Q: The target is a LysM domain-containing protein from Sordariomycetes, possibly a single domain of it: MMMHITPQASGYFENMWLWVADHLIDDLDVEDPGNEMPQLSVYVARGLLVESKAATWLYGTSSEHAVFYQYNIHNARNIFAGMVQTEPPYFQLVPKAPAPFEDAVGVFPGDPDYSCKGNGFDGCDTAWALMMRGCENVFIAGAGLYSWFDSYTQECIGKHACQKAIVLIEKNGPNNRIQHLITIAAKY

The starting minibinder has 88 residues: GYEMELNVRGRRFAFEISEENAKLLREAKDLLRTSDNPRIVRLVKAFFHQIMHFAMKLRHKRITEEQFQIMIDHAFETFREVLEFLEQ

Where do they meet?

A: The binder lays helices 2 and 3 across the target's strands and loops. There the target offers nonpolar M83 and I182, aromatic W17, Y146 and W148, and acidic E14, E64 and E87. All structures and binding effects here are predictions, not measurements.

Q: Each design mutates the parent sequence, meaning the best binder so far. What about R to Y at position 11 with I to W at position 63?

A: R11 forms a salt bridge with target D29, and loop residue I63 rests against target W148. The pair is expected to reduce affinity. W63 keeps its neighbour, but Y11 finds no stable partner, so the missing charge pair may contribute.

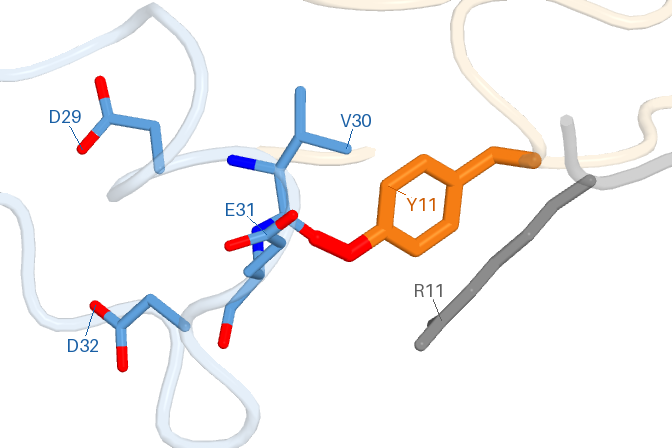
R to Y at position 11 near target D29 and E31, with the old side chain gray, the new one orange and target residues blue. Only one of the repeated predictions is pictured each time, with dashes for its possible hydrogen bonds; the text counts only contacts that most of the models share.

Q: And F to W at position 54 with R to K at position 62?

A: F54 touches target Q85 and Y146; R62 touches target M37, Y90 and Q154. The result is a predicted loss. W54 also reaches target W148, and K62 adds hydrogen bonds to target H23 and Y90. However, binder K57 loses W148, perhaps displaced by the larger ring.

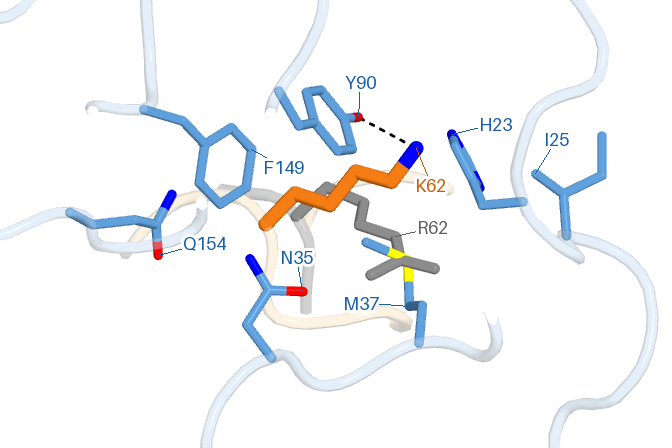
R to K at position 62, with target H23, M37, Y90 and Q154.

Q: What follows from Q to V at position 67 and F to Y at position 85?

A: On helix 3, Q67 meets target I157 and F85 meets target F139. Predicted affinity is essentially unchanged, and the parent sequence stays. V67 only grazes the target, while Y85 preserves the aromatic contact, suggesting some tolerance at both positions.

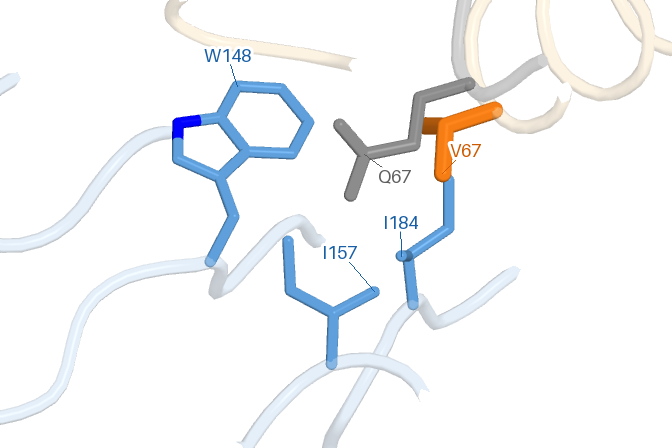
Q to V at position 67, with target W148, I157 and I184.

Q: How about H to Y at positions 53 and 74, plus E to L at position 81?

A: H53 touches target W17 and hydrogen-bonds to target E64 and Q85. H74 and E81 both hydrogen-bond to target H180, among other contacts. This design is expected to reduce affinity. Y74 bonds to the backbone of target A143 and G144, and L81 still touches H180. Y53 bonds to target E87 while binder K57 loses its E64 salt bridge, so a disturbed polar network may be responsible.

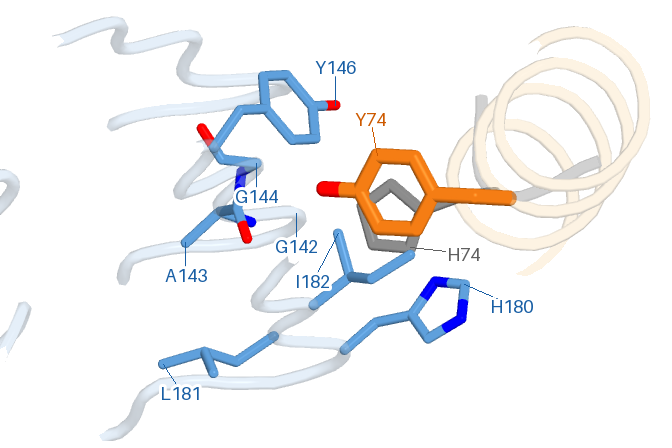
H to Y at position 74, with target A143, G144, H180 and I182.

Q: What about L to M at position 43 with H to R at position 53?

A: Both lie on helix 2, L43 against target M83 and H53 by target W17, E64 and Q85. Together they give a predicted gain and enter the parent sequence. M43 extends to target Y59 and G82, while R53 retains W17 and Q85. Flexible methionine may fit the surface better, and arginine may suit the acidic surroundings, but their contributions cannot be separated.

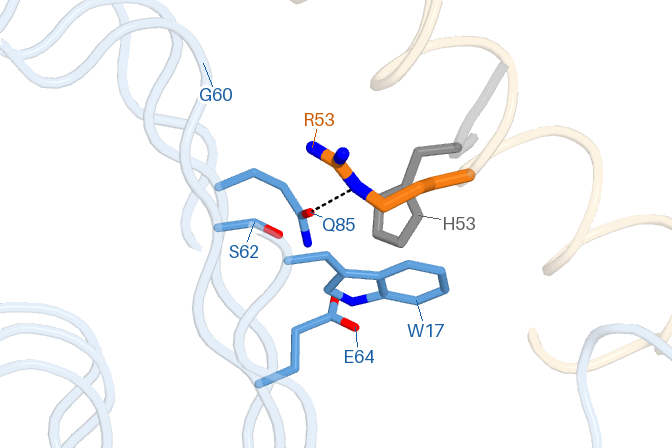
H to R at position 53, with target W17, E64 and Q85.

Q: And R to L at position 11, F to V at position 54 and E to P at position 81?

A: R11 now engages target L28 and E31, F54 covers target Q85 and Y146, and E81 bonds to target Q179 and H180. A loss is predicted. L11 has no lasting contact, and V54 hardly reaches Q85. P81 still touches H180, but proline lacks a backbone NH and may strain helix 3.

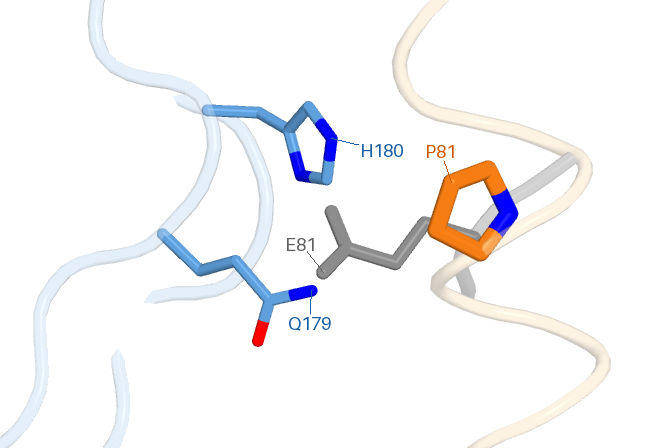
E to P at position 81, with target Q179 and H180.

Q: What of R to I at position 42, K to L at position 45 and K to E at position 61?

A: R42 lies against target Y12 and Y59 and pairs with target E14; both lysines are peripheral. These mutations are expected to reduce affinity. I42 gives up Y12 and the salt bridge, a plausible cause, since L45 and E61 remain at the fringe.

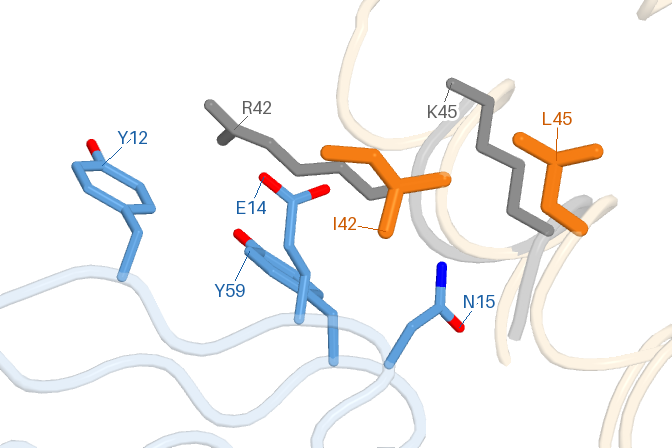
R to I at position 42 and K to L at position 45, with target Y12, E14, N15 and Y59.

Q: How do M to H at position 43, K to Y at position 57 and Q to Y at position 67 fare?

A: M43 spans target Y59, G82 and M83, K57 pairs with target E64 and E87, and Q67 touches target W148. The prediction is a loss. H43 keeps only M83, and Y67 moves to target I157 and I184. Y57 hydrogen-bonds to target E64 and Q85, which may not compensate for the lost salt bridges.

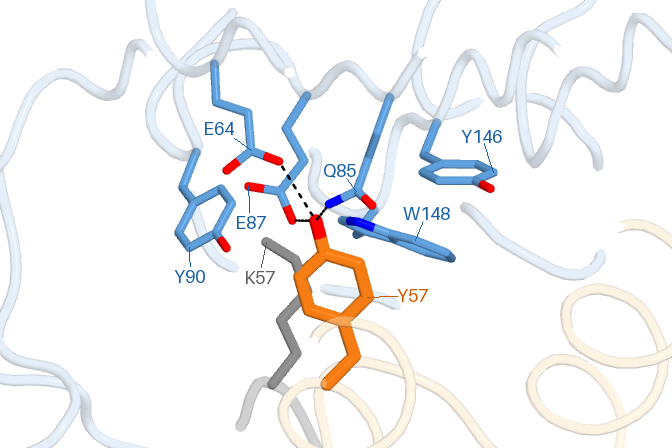
K to Y at position 57, with target E64, Q85, E87 and W148.

Q: What about T to I at position 78, E to G at position 81 and F to D at position 85?

A: Along helix 3, T78 touches target G142 and H180, E81 bonds to target Q179 and H180, and F85 meets target F80 and F139. The combination is expected to enhance affinity and becomes the parent sequence. The binder shifts: I78 settles against target M83, G142 and I182, while D85 and the G81 backbone hydrogen-bond to H180. Better nonpolar packing in the new orientation may explain it, though no mutation earns the credit alone.

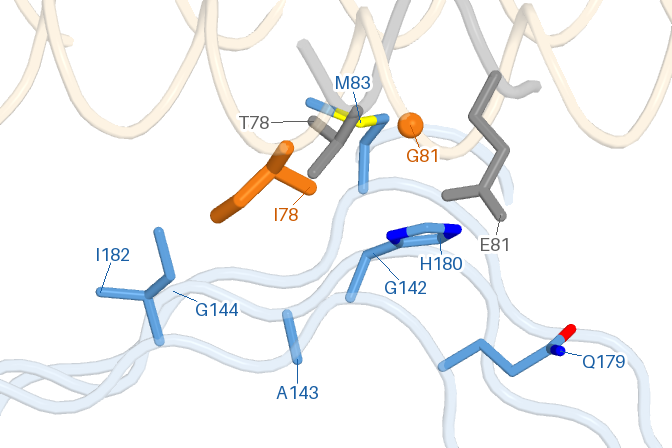
T to I at position 78 and E to G at position 81, with target M83, G142, H180 and I182.

Q: And R to Y at position 42 with K to E at position 57?

A: R42 leans on target Y12 and Y59; K57 touches target W17 and pairs with target E64 and E87. Here the predicted loss is large. Y42 keeps the same neighbours, but E57 puts a negative charge beside both glutamates. Attraction turning into repulsion is the likeliest cause.

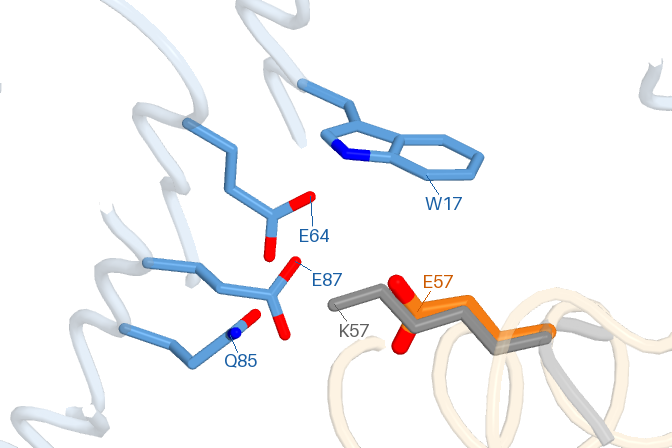
K to E at position 57, with target W17, E64 and E87.

Q: What comes of R to N at position 53 and R to M at position 59?

A: R53 now lies along target W17 and S62, hydrogen-bonding to target N15 and the G60 backbone. R59 merely brushes target L28. This is expected to reduce affinity. M59 stays marginal, and N53 scarcely reaches N15 or W17, so asparagine is probably too short.

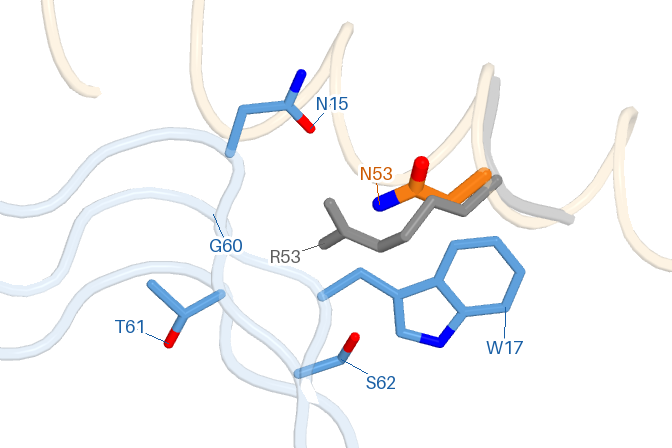
R to N at position 53, with target N15, W17, G60 and S62.

Q: How about A to L at position 46 with E to Y at position 77?

A: A46 sits against target Y59 and M83, and E77 against target I182. The design is expected to reduce affinity sharply. Y77 keeps I182, and L46 adds target E14, but binder H49 loses E14 and binder M43 loses target G82. Leucine may be wedging open a closely fitted patch.

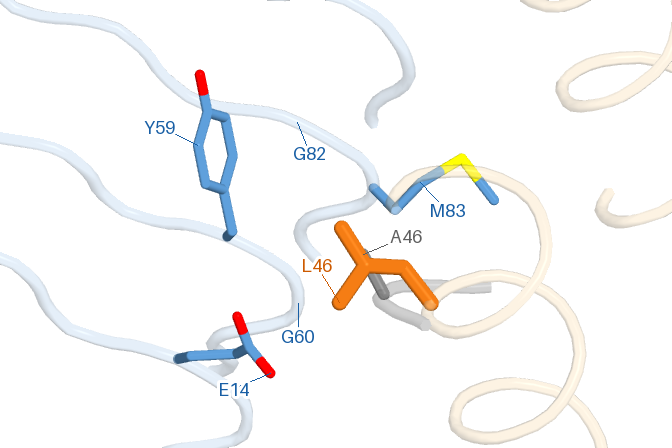
A to L at position 46, with target E14, Y59, G82 and M83.

Q: And H to L at position 49 with I to M at position 63?

A: H49 hydrogen-bonds to target E14 and touches target N15, while I63 skims target Y90. A predicted loss follows. L49 retains only N15, and M63 has no consistent partner. Leucine's side chain cannot hydrogen-bond, which may matter in this polar corner.

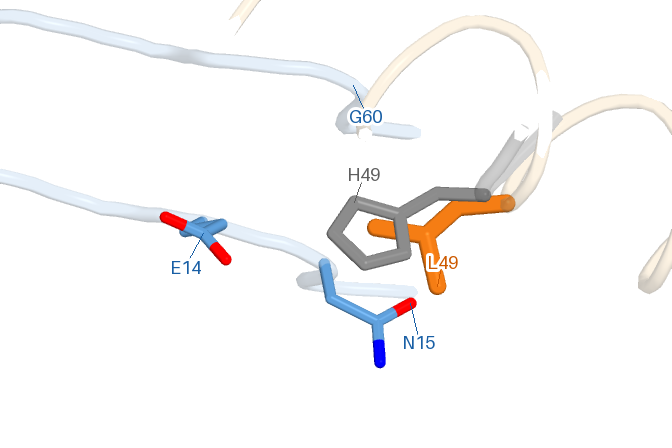
H to L at position 49, with target E14, N15 and G60.

Q: What about F to W at position 47, R to M at position 53 and I to T at position 70?

A: F47 grazes target M83, R53 bonds to target N15 and G60, and I70 contacts target W148 and I184. They add up to a predicted loss. W47 meets M83 more fully, but T70 loses I184, and M53 lies along target W17 without arginine's hydrogen bonds. Length alone may therefore be insufficient at position 53.

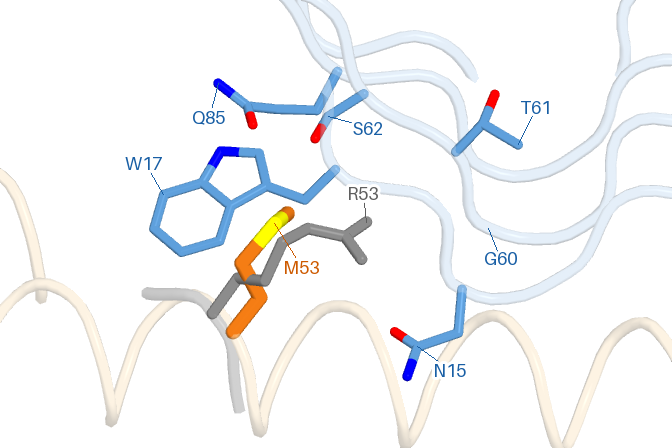
R to M at position 53, with target N15, W17, S62 and Q85.

Q: What happens with Q to E at position 50 and E to I at position 77?

A: Q50 hydrogen-bonds to the backbone of target M83, and E77 touches target I182. The mutations are expected to reduce affinity. I77 keeps its contact, but E50 loses the bond, plausibly because glutamate lacks the amide hydrogens that glutamine can donate to a backbone carbonyl.

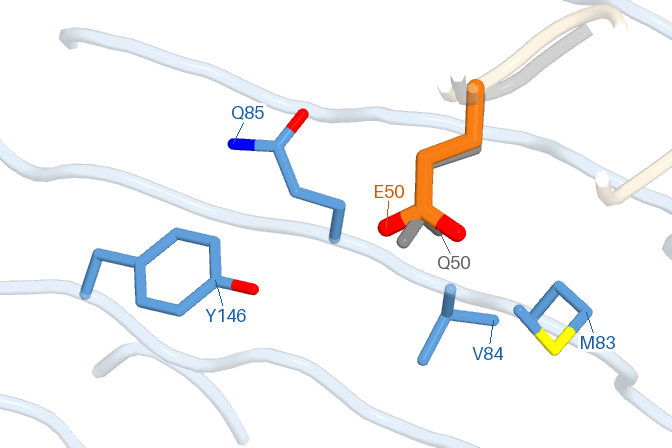
Q to E at position 50, with target M83, Q85 and Y146.

Q: And I to L at position 70 with H to N at position 74?

A: I70 touches target W148 and I184, while H74 rests on target Y146, I182 and I184. A gain is predicted, and both join the parent sequence. L70 keeps only W148. N74 retains histidine's neighbours and adds hydrogen bonds to Y146 and the I182 backbone. The compact amide seems well placed, although L70 may contribute too.

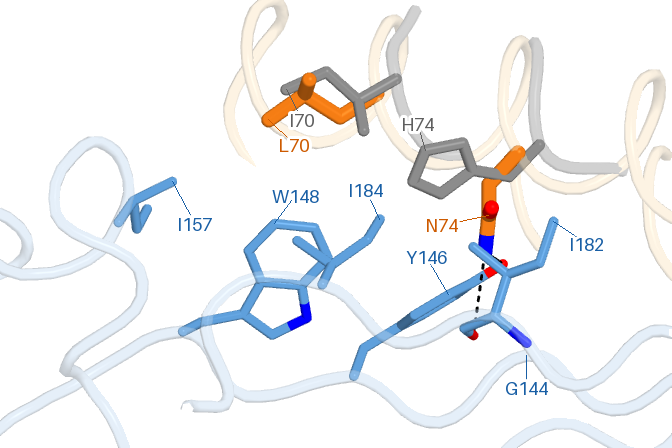
H to N at position 74 and I to L at position 70, with target Y146, W148, I182 and I184.

Q: How about R to Q at position 39, I to Y at position 78 and F to R at position 79?

A: R39 lightly brushes target Y59, F80 and F139. I78 contacts target M83, G142 and I182, and F79 also meets M83. A large loss is predicted, although Q39 bonds to Y59 and Y78 spreads onto target A143 and G144. Tyrosine may crowd that surface, while R79, nearly out of contact with M83, brings charge into a nonpolar spot.

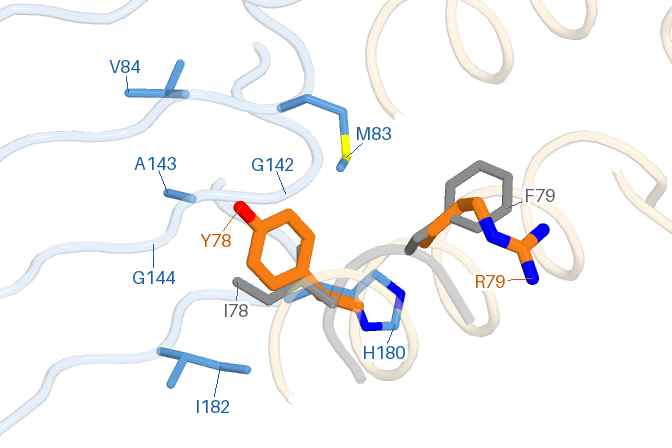
I to Y at position 78 and F to R at position 79, with target M83, G142, A143 and I182.

Q: Which design comes out best overall?

A: The one carrying M43, R53, L70, N74, I78, G81 and D85. Its interface is confidently modelled, with a large predicted gain over the start: GYEMELNVRGRRFAFEISEENAKLLREAKDLLRTSDNPRIVRMVKAFFHQIMRFAMKLRHKRITEEQFQLMIDNAFEIFRGVLEDLEQ

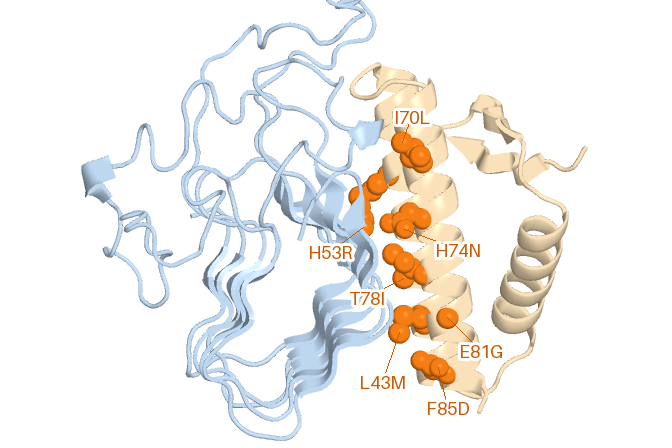
The final complex, with the target pale blue, the binder pale orange and side chains that differ from the start as orange spheres.

Q: What does this target want from a binder?

A: Because the mutations come in groups, individual preferences are inferences. The predictions favor nonpolar cover around target M83, supplied by binder M43, F47, I78 and F79, with a small side chain at position 46. Binder F54, L70 and M71 cover the target's aromatic Y146 and W148 patch.

They also favor a positive charge at binder position 57, facing target E64 and E87, and a long hydrogen-bond donor such as arginine at 53. Polar partners complete the fit: binder H49 for target E14, binder amides Q50 and N74 for the target backbone, and binder D85 and the G81 backbone for target H180.

In the binder, the predictions argue against acids at 50 or 57, extra bulk at 46 or 78, charge at 79, proline at 81, and short or nonpolar side chains at 53. Added contacts alone do not ensure a predicted gain, especially when neighbouring residues lose theirs.